User: How can a nanobody grip a site that mixes acidic side chains, which are costly to pull out of water, with greasy and aromatic ones? The target is an N-acetyltransferase from Bacillota.

Target: MNWEISRILDNQVGDFSSILMEATEWLRRTGKEMWTSEQVSVDSLLMVCAPEEMFLGYIDGVPAATMILQENDEIFWPDAPKGESLFLHKLSVRRRFAGTSLAVEMINWAKLKAKHDSKKFLRLDCAADRGKLCRFYEAQGFEKVREQVMFGTWPTAFYELATAY

Starting nanobody: EVQLAESGGGLVEPGGSLRLSCAASGRTLSIYTMGWGRQAPGKQRELVATISRRGITNYVDSVKGRFTISRDNAKNTVYLQMNSLKPEDTAVYYCNARLDTNPFPSLDSWGQGTQVTVSS

In silico complex, binder last:
Amino acid sequence: MNWEISRILDNQVGDFSSILMEATEWLRRTGKEMWTSEQVSVDSLLMVCAPEEMFLGYIDGVPAATMILQENDEIFWPDAPKGESLFLHKLSVRRRFAGTSLAVEMINWAKLKAKHDSKKFLRLDCAADRGKLCRFYEAQGFEKVREQVMFGTWPTAFYELATAY
Amino acid sequence: EVQLAESGGGLVEPGGSLRLSCAASGRTLSIYTMGWGRQAPGKQRELVATISRRGITNYVDSVKGRFTISRDNAKNTVYLQMNSLKPEDTAVYYCNARLDTNPFPSLDSWGQGTQVTVSS
Repeated sequence: MNWEISRILDNQVGDFSSILMEATEWLRRTGKEMWTSEQVSVDSLLMVCAPEEMFLGYIDGVPAATMILQENDEIFWPDAPKGESLFLHKLSVRRRFAGTSLAVEMINWAKLKAKHDSKKFLRLDCAADRGKLCRFYEAQGFEKVREQVMFGTWPTAFYELATAY
Repeated sequence: EVQLAESGGGLVEPGGSLRLSCAASGRTLSIYTMGWGRQAPGKQRELVATISRRGITNYVDSVKGRFTISRDNAKNTVYLQMNSLKPEDTAVYYCNARLDTNPFPSLDSWGQGTQVTVSS
């Protein structure tokens, strides 16, 4: 089983969206709503990020995982200085590959990219009431640095991992 | 929470123009995807124009080339320039602010609406 991770080609936003839509439906059916189908459509994704910020993980040449890596997050990390951090969003693995280490490999790739880009931190936010997800990020070396109810409704955990030097 | 107040509606003849304004308070607009929806009598409200934080715009086909959405984050205001108005554009127009809260479902906030009537 060969893994490959790379920035998408411009014509691959559909593959990216398809993986997120599968995750959205699976989470909805298991009662753990996250994104809506509208929110992860091709058009909606392109409104909030550029193709240069989108990455696919492949297993044996098949698109299997997503992540978004951005240099700013004005919504959850408004105080982070420009150039300090890489922010990870929308990490997802297709259900048929869920038993693999691909999610870990995506994060490891993001850590290396943050180091290569001379970032001090790799950062993310997630639902604080999703204990398995929080423990997953903690197992990857992330430290929870804040927990806060965002926008009056969402318990949010804020994670960072030092990637400098 | 963001509060939205629309203005600029009115009565206009077919082929005329109106400029709608949406003033926001409570939060800055810079973190929102902004939009305009409309609701004609007896119909569901529909988004007709959106503008992202990055300035990317989208329009439904029925208004493309006639409507222009813009945003001025320094004034915390969004505009809809409506040209070549048609009777079928008659509706209450609502400002929308969408917060794309990764990792959560999007939050929509809507204004109270401003009436646009296109009639000869």

Advisor: In principle, by giving buried polar groups partners and matching the nonpolar surfaces in shape. All structures and outcomes here are computed, not measured. Numbering runs sequentially along each chain, and mutations are always in the nanobody.

User: Leu107 in CDR3 rests against target Trp154. Does Leu107→Phe retain, exceed or fall short of the starting design's binding?

Advisor: It is predicted to fall short. Phenylalanine finds no stable contact, perhaps because its rigid ring fits poorly beside Trp154.

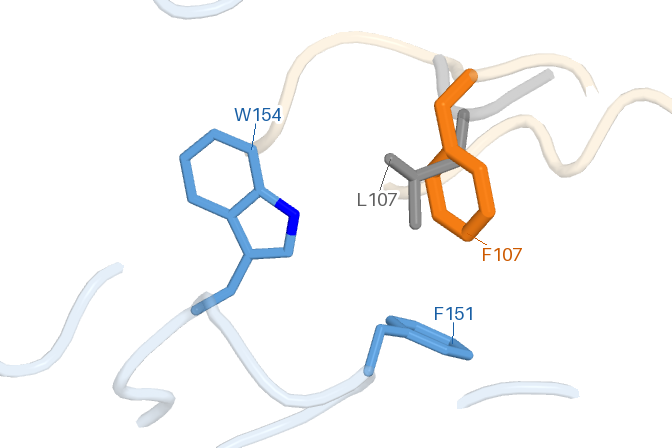
Leu107→Phe near target Phe151 and Trp154, with the old side chain gray, the new one orange and target residues blue. In every panel, a dashed line is a polar contact in that particular model; the text goes by what most predictions agree on, which may be fewer bonds.

User: Take Ile51→Val, Asn58→Gly and Arg98→Lys together. In CDR2, Ile51 grazes target Met47 and Asn58 has no regular partner; Arg98 in CDR3 forms a salt bridge with target Glu38. How does binding compare?

Advisor: Predicted binding is about the same, so the starting design remains the current lead. Val51 loses touch, Gly58 brushes Met47 and Lys98 only skims Glu38. That salt bridge may be dispensable.

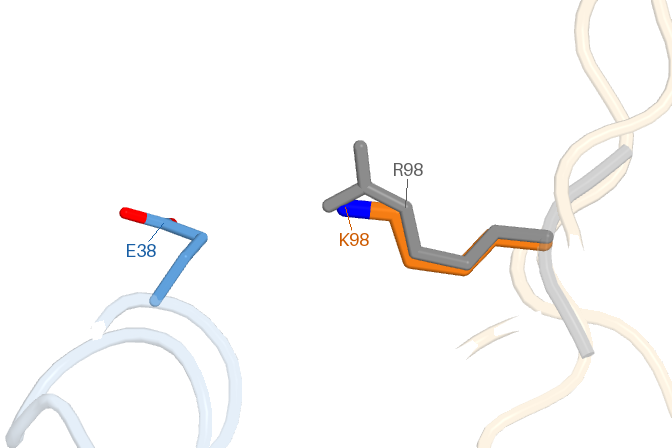
Arg98→Lys beside target Glu38.

User: Leu99 in CDR3 lies against target Ile75 and Phe151. Does Leu99→Gly gain or lose affinity?

Advisor: It loses a great deal of predicted affinity, and no reliable bound structure emerges. Glycine probably leaves that hydrophobic patch uncovered and loosens the loop.

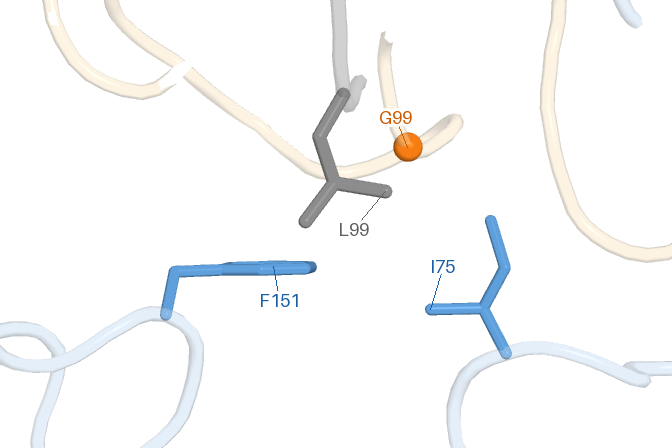
Leu99→Gly with target Ile75 and Phe151.

User: Arg53 in CDR2 just grazes target Val48, Glu74 and Ile75. Is Arg53→Tyr bad news for binding?

Advisor: No, predicted binding rises, and this becomes the current lead. Tyrosine settles against Val48, likely suiting that nonpolar surface better than a charged side chain. Nanobody Asn58 also reaches target Met47.

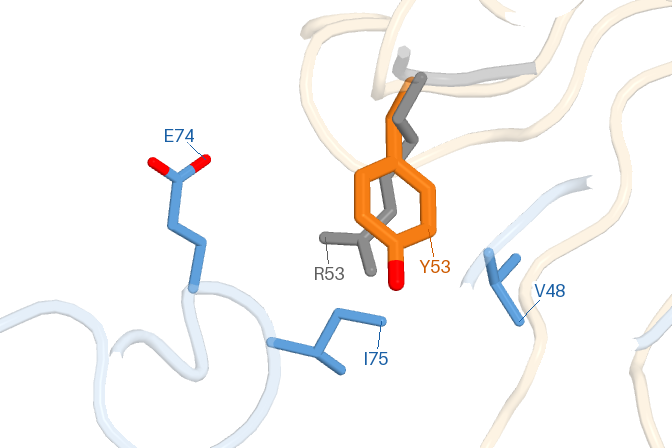
Arg53→Tyr among target Val48, Glu74 and Ile75.

User: Thr101 in CDR3 nestles among target Phe76, Phe151 and Trp154. Does Thr101→Gly match the current lead?

Advisor: It falls far short in the prediction, with no trustworthy placement on the target. Threonine presumably fills space between the rings and restrains the backbone.

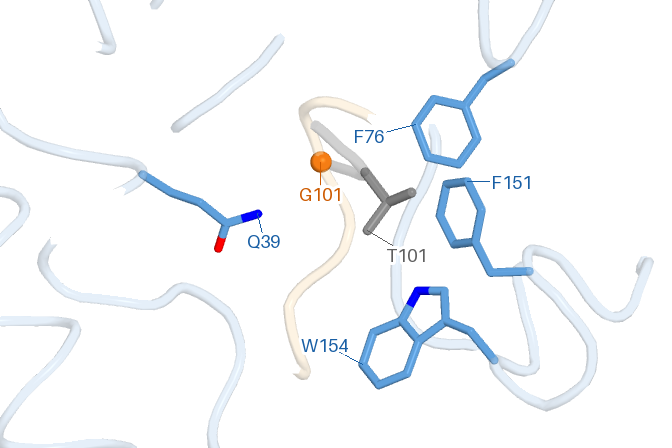
Thr101→Gly with target Gln39, Phe76, Phe151 and Trp154.

User: Ser52 in CDR2 touches target Met47 and hydrogen-bonds to its backbone. How does Ser52→Glu bind?

Advisor: Much more weakly, by prediction, and its position is uncertain. Glutamate is probably too long here, and its side chain cannot donate a hydrogen bond as serine's can.

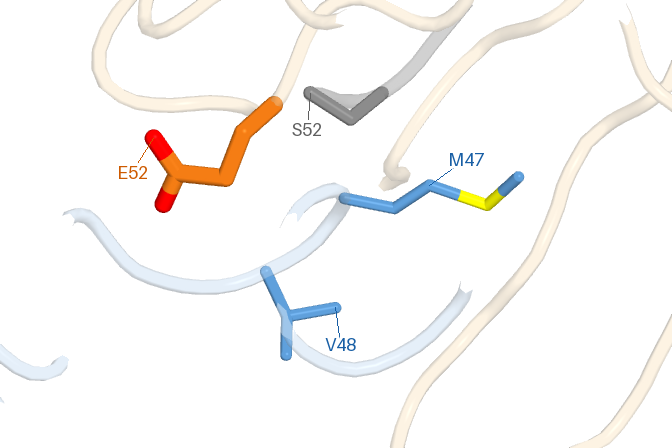
Ser52→Glu beside target Met47 and Val48.

User: Arg54 in CDR2 touches target Val48, bonds to its backbone and forms a salt bridge with target Glu53. What does Arg54→Tyr do to affinity?

Advisor: Predicted affinity drops. Tyrosine contacts target Met47, Val48 and the Cys49 backbone, and nanobody Asp100 pairs with target Lys90, but these apparently cannot replace the charge pairing with Glu53.

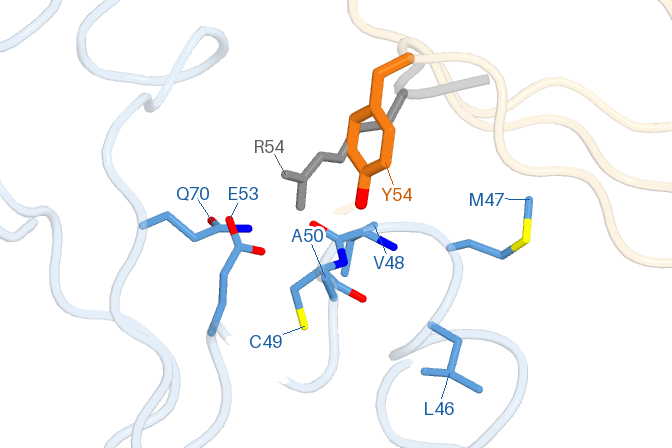
Arg54→Tyr near target Met47, Val48, Cys49 and Glu53.

User: Ser52 holds target Met47, Leu99 covers target Ile75 and Phe151, and Asn102 in CDR3 hydrogen-bonds to target His89 and Lys90. Does combining Ser52→Gly, Leu99→Phe and Asn102→Tyr hurt?

Advisor: Yes, predicted binding suffers badly, leaving no dependable complex. A lost hydroxyl or crowding by either ring could be responsible; this step cannot separate them.

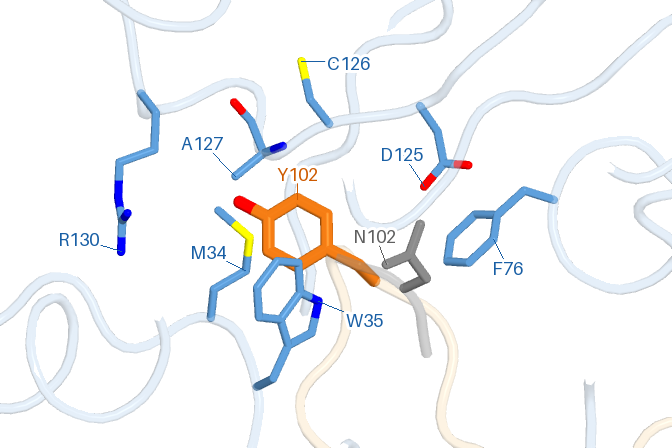
Asn102→Tyr, overlaid on the earlier design's pose, near target Trp35, Phe76 and Asp125.

User: Consider Tyr53→His, Pro103→Ile and Phe104→Trp. Tyr53 meets target Val48. In CDR3, Pro103 touches target Asp125 and Cys126, and Phe104 touches target Phe76, Ala127, Trp154 and Thr156. Is binding retained?

Advisor: It is predicted to be roughly retained, and the current lead stands. His53 only brushes Val48 and Glu74, Ile103 meets Met34 and Cys126, and Trp104 lies against Ala127, Trp154 and Pro155. Nanobody Asn102 loses its hydrogen bonds. Gains and losses may cancel.

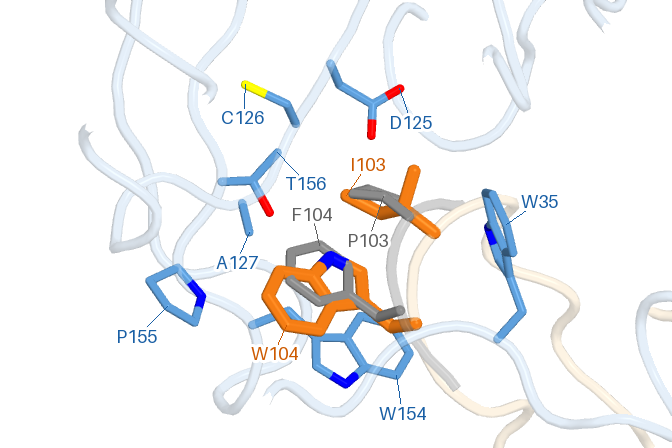
Phe104→Trp and Pro103→Ile near target Cys126, Ala127, Trp154 and Pro155.

User: How does Arg54→Ser compare, given arginine's links to target Val48 and Glu53?

Advisor: It is expected to bind more weakly. Serine makes no lasting contact. Like tyrosine it is uncharged, which suggests this position needs positive charge as well as reach.

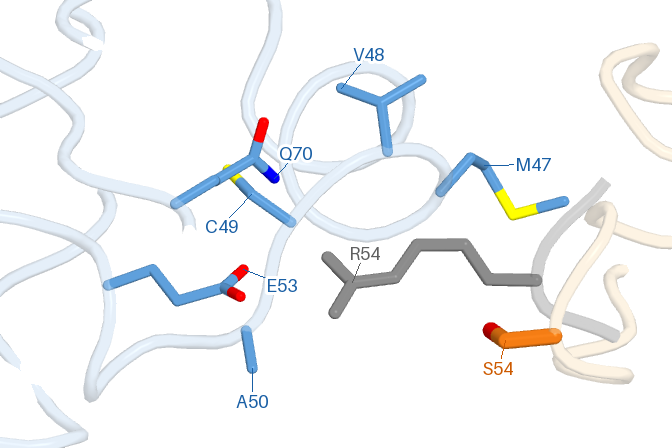
Arg54→Ser near target Val48 and Glu53.

User: Does Asn102→Arg gain or lose affinity, replacing the asparagine that bonds to target His89 and Lys90?

Advisor: Neither; predicted affinity is essentially unchanged, so it is not kept. Arginine pairs with target Asp73, touches Phe76 and His89, and bonds through its backbone to Trp35. These contacts may simply offset the lost bonds.

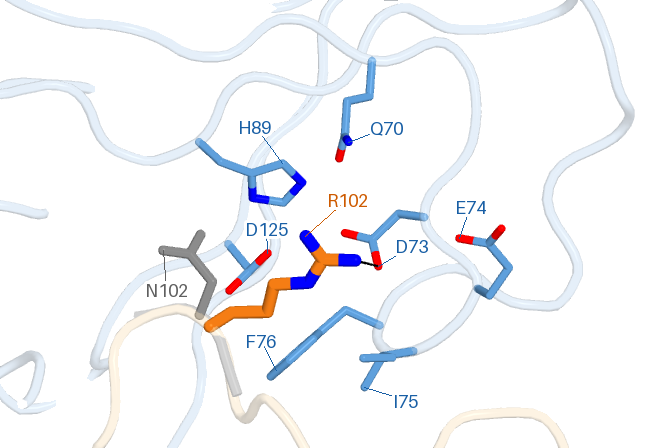
Asn102→Arg near target Asp73, Phe76 and His89.

User: Pro103 sits against target Asp125 and Cys126. Is Pro103→Thr bad news?

Advisor: No, predicted binding rises sharply, making this the current lead. Threonine keeps the Cys126 contact and hydrogen-bonds to Asp125. It likely gives that carboxylate a partner that proline, and the isoleucine side chain tried earlier, could not supply.

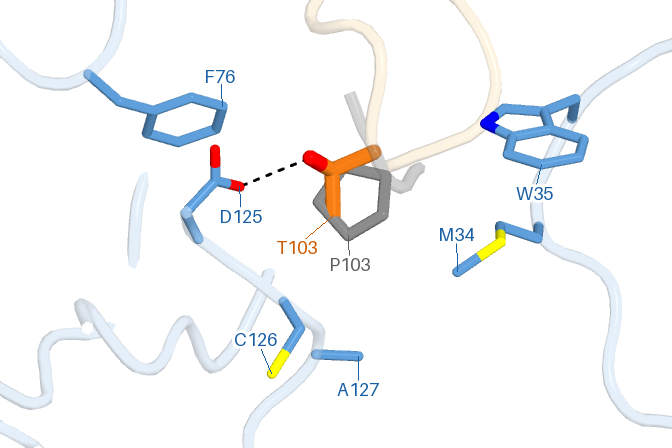
Pro103→Thr near target Asp125 and Cys126.

User: Arg54 now pairs with target Glu53 and Glu74, Leu99 touches target Phe151, and Thr103 bonds to target Asp125. Where do Arg54→Lys, Leu99→Phe and Thr103→Leu together stand?

Advisor: Far short of the current lead in predicted binding, with no convincing bound arrangement. Losing the threonine hydroxyl is a plausible cause, but Phe99 also appeared in the earlier combination that fared badly, and lysine may contribute.

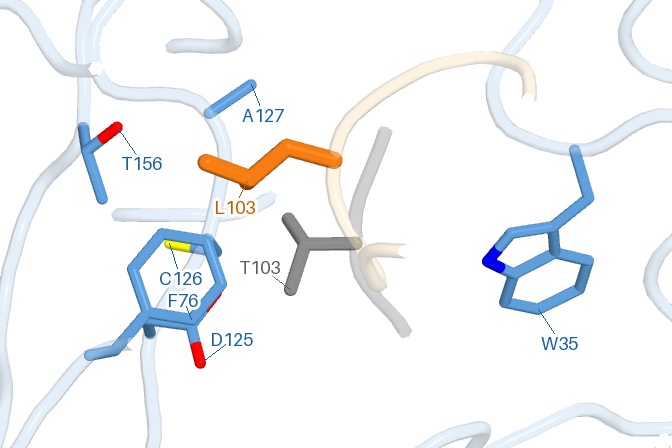
Thr103→Leu near target Asp125 and Cys126.

User: Asn58 leans on target Met47. How does Asn58→Leu bind?

Advisor: Much as the current lead does, by prediction, so it is not adopted. Leucine touches both Met47 and Asp43, but the added contact seems to count for little.

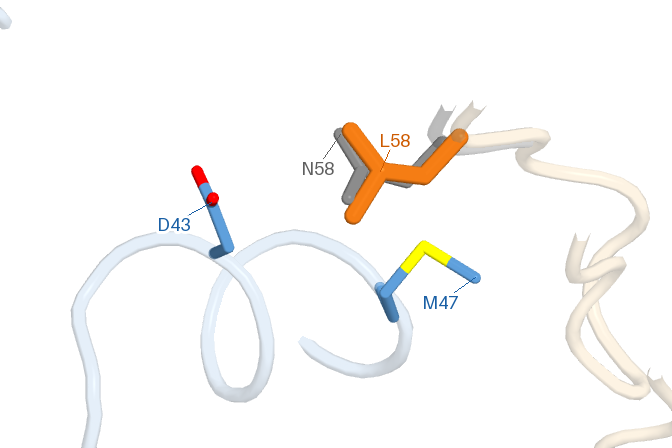
Asn58→Leu beside target Asp43 and Met47.

User: Combine Asn58→Leu, by target Met47, with Pro105→Arg and Leu107→Gln in CDR3. Pro105 touches target Met34 and Trp154, and Leu107 touches Trp154. Is affinity gained or lost?

Advisor: Predicted affinity is gained, and all three enter the current lead. Arg105 forms a salt bridge with target Glu33, touches Thr36 and bonds backbone to backbone with Met34, using an NH that proline lacks. Gln107 stays against Trp154, and Leu58 again meets Asp43 and Met47. Since Leu58 alone changed little, the CDR3 pair probably matters more, though neither is isolated.

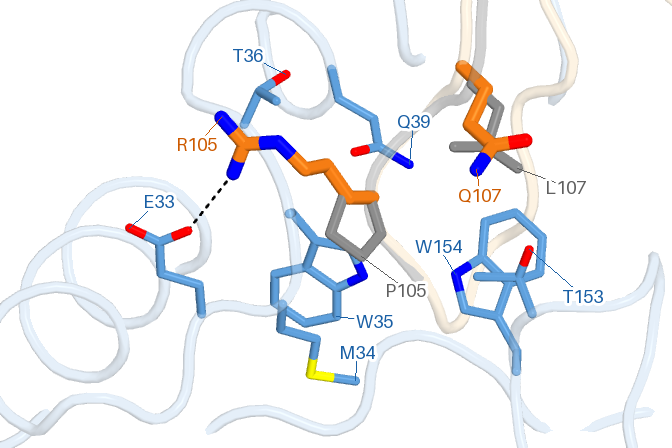
Pro105→Arg and Leu107→Gln near target Glu33, Met34, Thr36 and Trp154.

User: Arg54 pairs with target Glu53 and Glu74, Ile56 in CDR2 touches target Met47, and Asn102 engages target Trp35, His89 and Lys90. Do Arg54→Ser, Ile56→Thr and Asn102→Gly together hurt?

Advisor: Yes, predicted binding suffers. Ser54 has no stable partner, Thr56 still meets Met47, and Gly102 keeps only backbone bonds to Trp35 and Lys90. Nanobody Ser52 and Tyr53 lose contacts too. Ser54 was unfavorable alone, so it likely explains at least part.

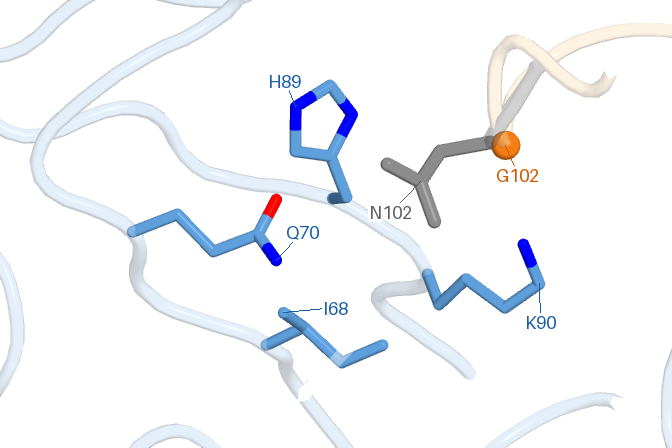
Asn102→Gly near target His89 and Lys90.

User: Which design is best overall?

Advisor: The one carrying Arg53→Tyr, Asn58→Leu, Pro103→Thr, Pro105→Arg and Leu107→Gln. It is predicted to bind far better than the start, with a confidently modelled interface.

Final nanobody: EVQLAESGGGLVEPGGSLRLSCAASGRTLSIYTMGWGRQAPGKQRELVATISYRGITLYVDSVKGRFTISRDNAKNTVYLQMNSLKPEDTAVYYCNARLDTNTFRSQDSWGQGTQVTVSS

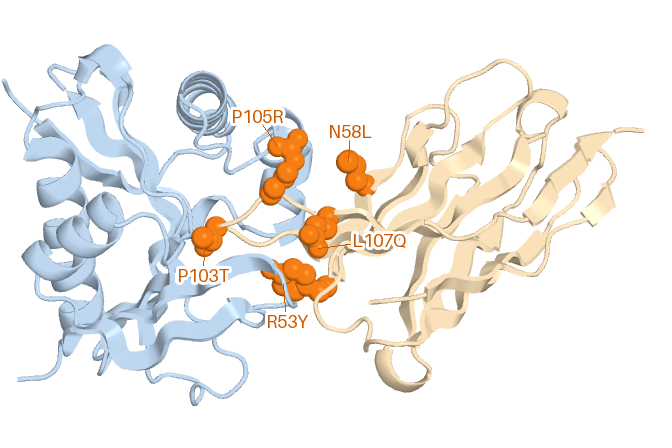
The final complex, with the target pale blue, the nanobody pale orange and the side chains that differ from the start as orange spheres.

User: What does this target want from a binder?

Advisor: In CDR3, the predictions favor Leu99 and Thr101 against the hydrophobic patch around target Ile75, Phe151 and Trp154, and a small hydrogen-bond donor at 103 for target Asp125. An aromatic residue at 104 lies by target Ala127 and Trp154 while its backbone bonds to Gln39. Arg105, facing target Glu33, is favored in combination with Gln107.

In CDR2, they favor a small hydroxyl at 52 for the target's Met47 backbone, tyrosine at 53 against target Val48, and arginine at 54 for target Glu53 and Glu74. Nanobody positions 58, 98 and 102 appear more tolerant.

They disfavor glycine at 99 or 101, glutamate at 52, uncharged replacements at 54 and phenylalanine at 107. Phenylalanine at 99 is suspect, though it is seen only in combinations.